A binder for this site on the bacterial DNA polymerase subunit beta has to cover exposed phenylalanine and methionine side chains while accommodating the acids and lysines around them. Every structure and change in binding described here comes from a computational model of the interface, and none is measured.

Target sequence: MKRDAIISLIRKNQTQLKDLGVRSLSIFGSVARGEETQMSDLDVLVEFEGQPTFDGFMDTKIYLEDLLGRKVDLVMPQAIKPQIKPHILQDMIHVT

Starting minibinder, 89 residues: MTRKEKWMRYAVREGKEKVEETKEEYPEYYRKLLEASKDLSEEDQKFFISLMVLQGSLLMAEVLLDFLERNGVSKEVVEKIKKIVRELQ

This is the structural model for those sequences.
Amino acid sequence: MKRDAIISLIRKNQTQLKDLGVRSLSIFGSVARGEETQMSDLDVLVEFEGQPTFDGFMDTKIYLEDLLGRKVDLVMPQAIKPQIKPHILQDMIHVT
Amino acid sequence: MTRKEKWMRYAVREGKEKVEETKEEYPEYYRKLLEASKDLSEEDQKFFISLMVLQGSLLMAEVLLDFLERNGVSKEVVEKIKKIVRELQ
């Protein structure tokens, strides 16, 4: 599945993501740059409403993997070290 | 099967290769993960280590440990592990 199809499919399902507690979702890394292989994980930056929980995180990860048919490396912004954050923001594509 | 058991099976399966890589390439880090989690049950320790190698952030560790506390691990054990994990950076 190519980048634009991934973005479109996520956007079509944003109501379910909101029900899971997702406030915003962006992609970054090789898929966002258009440099992916079929074996590449999808790098996803997720922001949750309120305090993140393990339940919400795992439900979202599994939901996206089932929806997109590929592995998702789900990352919360609060977990990103300040030194690498500019690289992520440079590649980032806001999806929902 | 409970949600905890489902997530444990997922993490152990998905982390299996990465655990073996971590043992080989970062043996000191792997040993520190074992020591940090030694007061957990064998199953919870596997779960913790698998998620740490897959998602190795302090936020993920704390969110997972809060989940384990809600699922029967004592607050004392959870807080001890949290302190150790904060020092693994």

At the start, binder residues W7, F47, L51, M60, V63, L64 and F67 surround target F54. The binder's R3 and R70 form salt bridges with target D55, and R3 also reaches target D59. Each design mutates the best sequence so far, called the parent sequence.

## Design 1: Q55K, R70K, Q89Y

Scoring Q55K, R70K and Q89Y together suggests far poorer binding. In the parent, Q55 lies against target F57 and hydrogen-bonds to target D73, R70 pairs with target D55, and Q89 grazes target K81. The variant cannot be placed reliably, and no single mutation can be blamed.

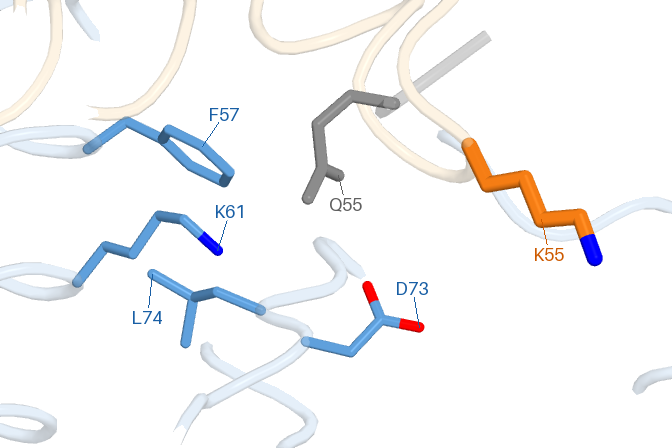
Q55K on the parent's pose near target F57 and D73, with the old side chain gray, the new one orange and target residues blue. Each close-up shows one of several predicted models, with close polar atoms joined by dashes; the text goes by what most predictions agree on, which may be fewer bonds.

## Design 2: Q55M

Against the parent sequence, Q55M is predicted to make a far poorer binder, with no dependable pose. Methionine is close to glutamine in size but cannot donate a hydrogen bond to target D73, which may explain the loss.

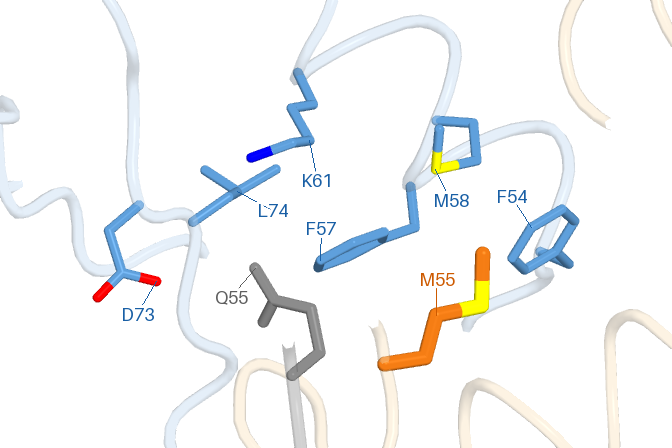
Q55M laid onto the parent's pose, near target F57 and D73.

## Design 3: F47Y

Consider F47Y: predicted affinity falls sharply. Binder F47 rests against target F54, and the variant has no trustworthy pose. The added hydroxyl plausibly crowds this nonpolar contact or is buried without a partner.

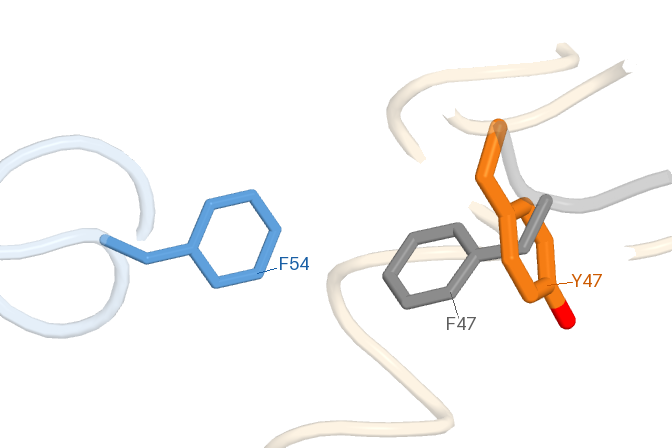
F47Y beside target F54.

## Design 4: Q55V

With Q55V, modelled binding worsens and the binder's placement is uncertain. Valine is short, branched and nonpolar. Like lysine and methionine, it lacks glutamine's amide, suggesting that this group suits target D73 in this parent.

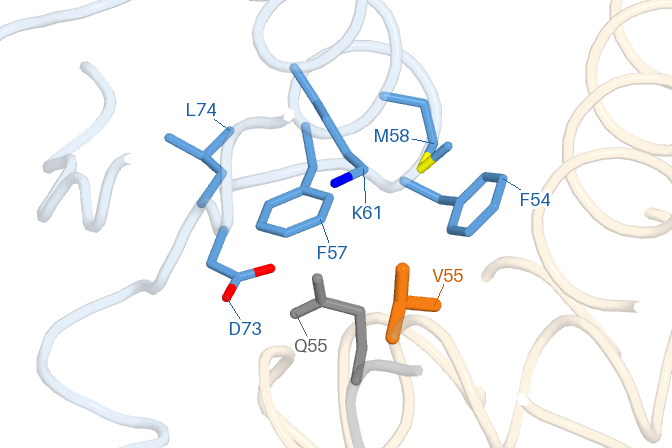
Q55V near target F57 and D73.

## Design 5: R3E

For R3E, the prediction is weaker binding. Glutamate replaces an arginine that pairs with target D55 and D59. Repulsion from those acids is a likely cause, though there is no reliable pose to confirm it.

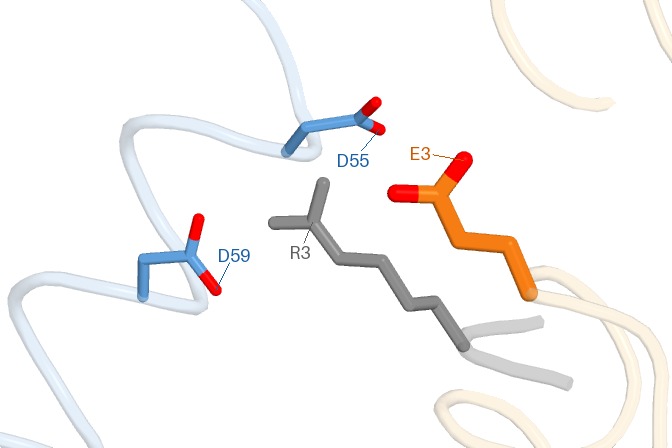
R3E with target D55 and D59.

## Design 6: W7Y

Scoring W7Y suggests far better binding. Tyrosine keeps tryptophan's contacts with target F54, D55 and M58, adds D59 and I62, and hydrogen-bonds to D59 and the backbone of D55. Binder K6 and Y10 also gain contact with target I62. A smaller ring tipped with a hydroxyl seems to suit this boundary between nonpolar and acidic surface. W7Y is carried forward.

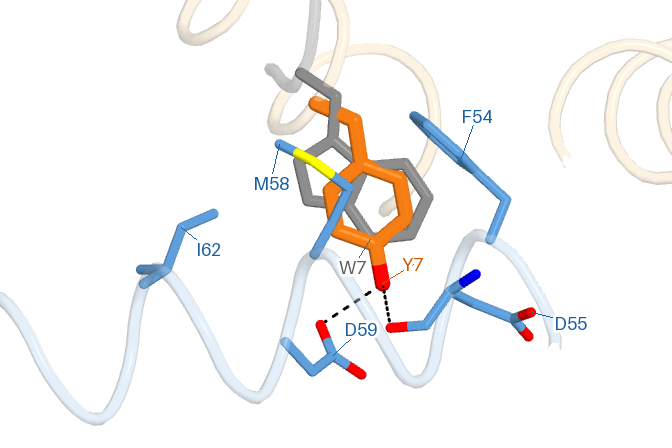
W7Y among target F54, D55, M58, D59 and I62.

## Design 7: L59F

Against the new parent sequence, L59F is predicted to leave binding about the same. Leucine touches target M76 and Q78, and phenylalanine adds P52 and A79. The wider contact brings no evident benefit, and the parent stands.

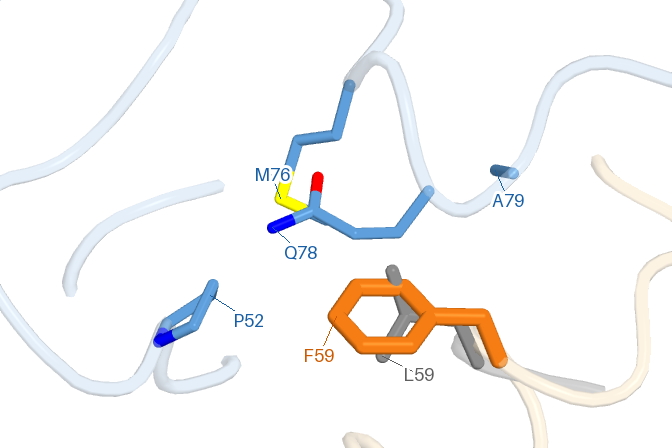
L59F near target P52, M76, Q78 and A79.

## Design 8: V63L

Consider V63L, which raises predicted affinity. Valine reaches only target F54 in this parent, whereas leucine also meets P52, T53 and M76. The longer side chain probably fills spare room beside the aromatic ring. V63L joins the parent sequence.

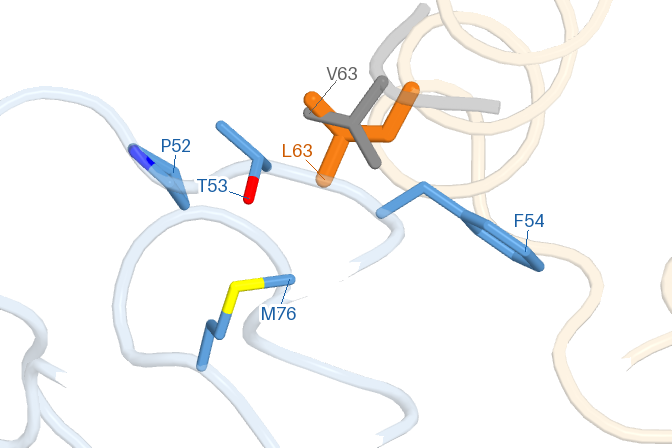
V63L with target P52, T53, F54 and M76.

## Design 9: Y10I, L51V, L59F

When Y10I, L51V and L59F come together, modelled binding improves. I10 keeps tyrosine's contacts with target M58 and I62 but gives up K61 and the hydrogen bond to E65. V51 still touches target F54, and F59 adds target P52. Elsewhere, binder E14 gains a salt bridge to target K61, while R3 loses target D55 and Q55 loses target F57.

All three mutations are carried forward. L59F alone makes little difference in the earlier parent, and the credit here cannot be apportioned.

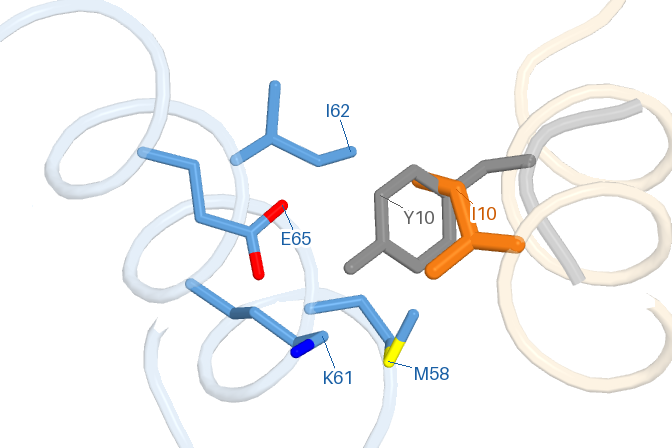
Y10I near target M58, K61, I62 and E65.

## Design 10: K6R, G56D, R70E

For K6R, G56D and R70E, the prediction is no real difference. R6 keeps lysine's contact with target I62, and D56 forms a salt bridge with target K81, which glycine only brushes. E70 turns attraction to target D55 into a meeting of like charges, while binder R3 regains its bridge to that acid. Gains and losses may cancel, and none of the mutations is kept.

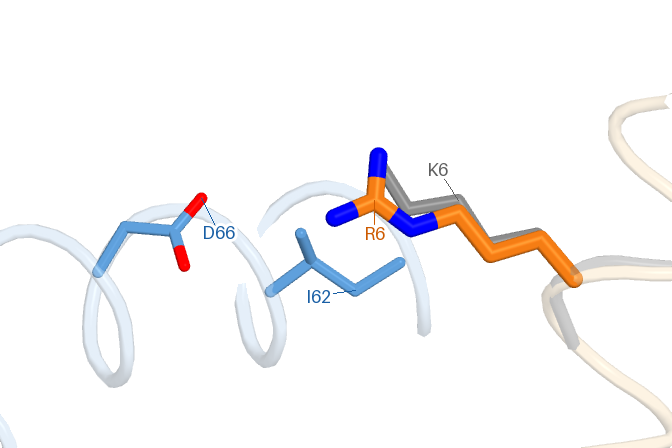
K6R beside target I62 and D66.

## Design 11: F67D

Scoring F67D suggests far poorer binding. Phenylalanine covers target F54 and D55. Aspartate still touches F54 but brings negative charge close to D55, which loses its salt bridge with binder R70. Repulsion and reduced nonpolar cover probably both contribute.

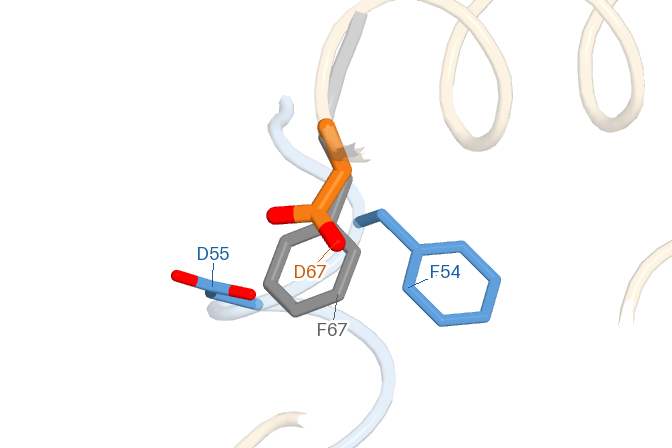
F67D with target F54 and D55.

## Design 12: R70K

Against the parent sequence, R70K is predicted to leave binding essentially unchanged. Lysine preserves the salt bridge to target D55, and binder R3 pairs with that acid again. Either positive side chain appears adequate, and the parent retains R70.

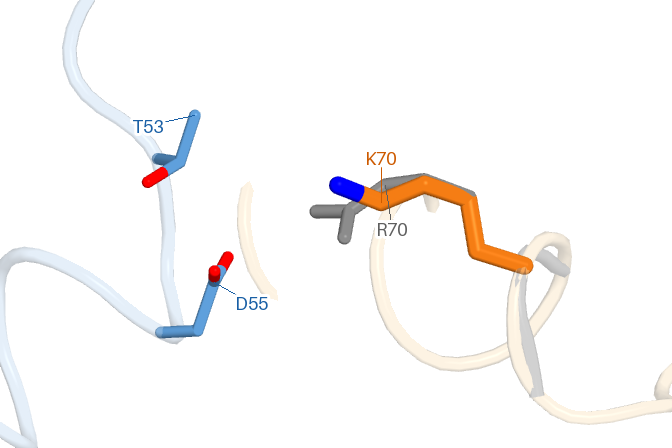
R70K near target T53 and D55.

## Design 13: R3L

Consider R3L: expected affinity stays about level. In this parent R3 only grazes target D59, and leucine makes no lasting contact. The earlier R3E penalty may therefore reflect the added negative charge, or a greater reliance on arginine in the starting interface. R3 stays.

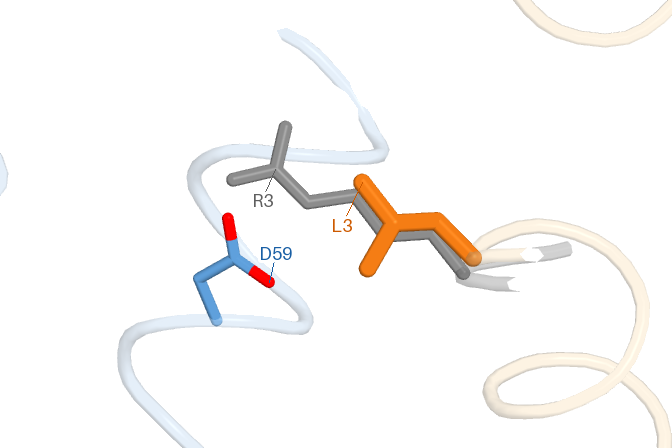
R3L near target D59.

## Design 14: S57L, F59V, F67L

With S57L, F59V and F67L, modelled binding worsens greatly and no credible pose emerges. In the parent, S57 meets target A79, F59 spans target P52, M76 and Q78, and F67 covers target F54 and D55. Enlarging the loop residue or removing either ring could be responsible.

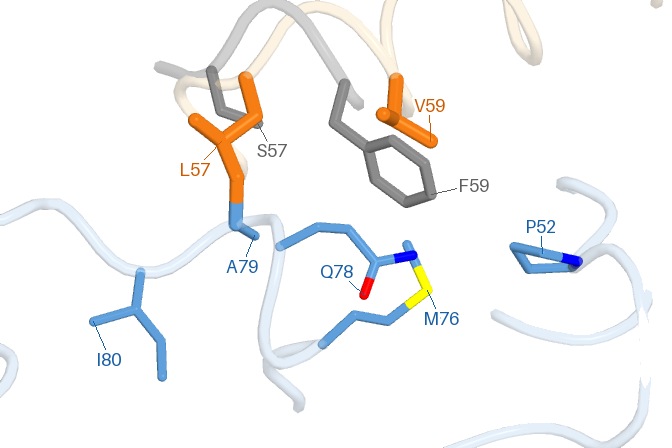
F59V and S57L near target P52, M76, Q78 and A79.

## Design 15: F67Y

For F67Y, the prediction is little change. Tyrosine lies against target F54 and D55 as phenylalanine does, so the ring is probably what counts, and there appears to be room for a hydroxyl. The parent keeps F67.

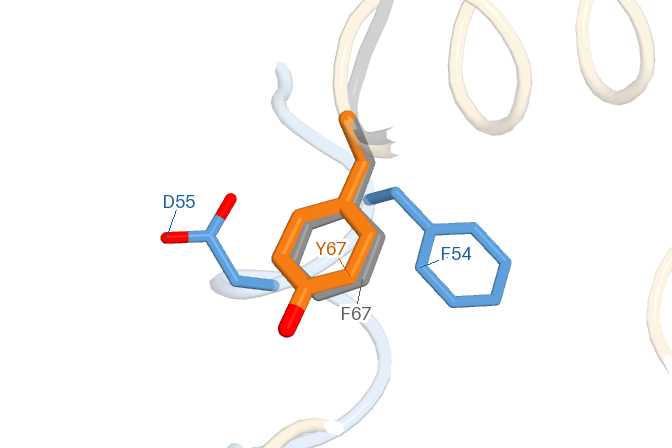
F67Y beside target F54 and D55.

## Design 16: Y7H, L63T, F67R

Scoring Y7H, L63T and F67R suggests far poorer binding. H7 still hydrogen-bonds to target D55 and D59 but loses I62. T63 trades packing against target P52 and F54 for a hydrogen bond to the F54 backbone. R67 pairs with target D55 but leaves F54, as does binder L64. The polar contacts apparently cannot make up for uncovering F54, although no mutation is tested alone.

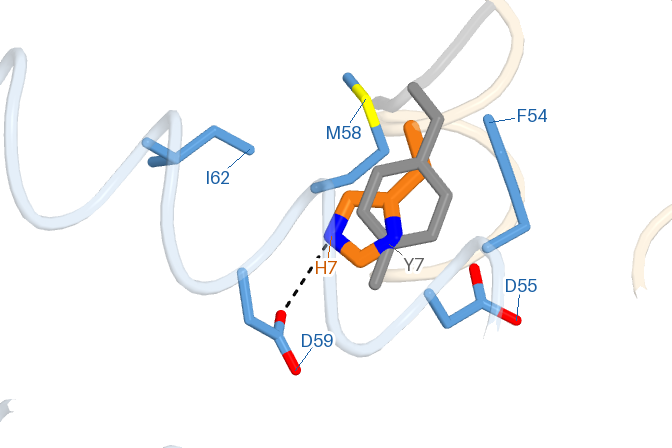
Y7H among target F54, D55, M58, D59 and I62.

## The resulting sequence

Design 9 is the best overall. It carries W7Y, Y10I, L51V, L59F and V63L, has a confidently modelled interface, and is predicted to bind far better than the start.

Final sequence: MTRKEKYMRIAVREGKEKVEETKEEYPEYYRKLLEASKDLSEEDQKFFISVMVLQGSLFMAELLLDFLERNGVSKEVVEKIKKIVRELQ

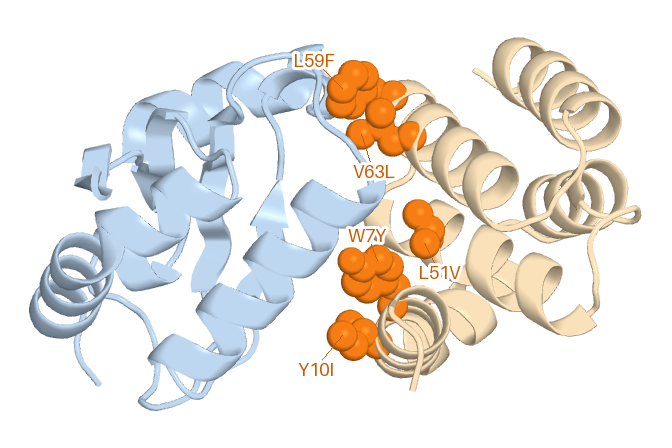
The whole final complex, with the target pale blue, the binder pale orange and side chains that differ from the start as orange spheres.

## What this target wants

The predictions favor a nonpolar enclosure for target F54, built from binder F47, V51, M60, L63, L64 and an aromatic ring at 67. Leucine outperforms valine at 63. At position 7 they favor tyrosine, which joins that enclosure while hydrogen-bonding to the acidic edge. Binder I10 and F59 cover the flanks near target M58 and M76, though their benefit appears only in combination with V51.

Peripheral salt bridges look more negotiable: lysine serves at binder position 70, and leucine is tolerated at 3 in the improved interface. Glutamine remains the safest choice at binder position 55, although the evidence comes from the starting sequence and it is not a main contact in the final one.

The predictions argue against acids at binder positions 3 and 67, a hydroxyl on the ring at 47, and exchanging the packing around target F54 for polar contacts.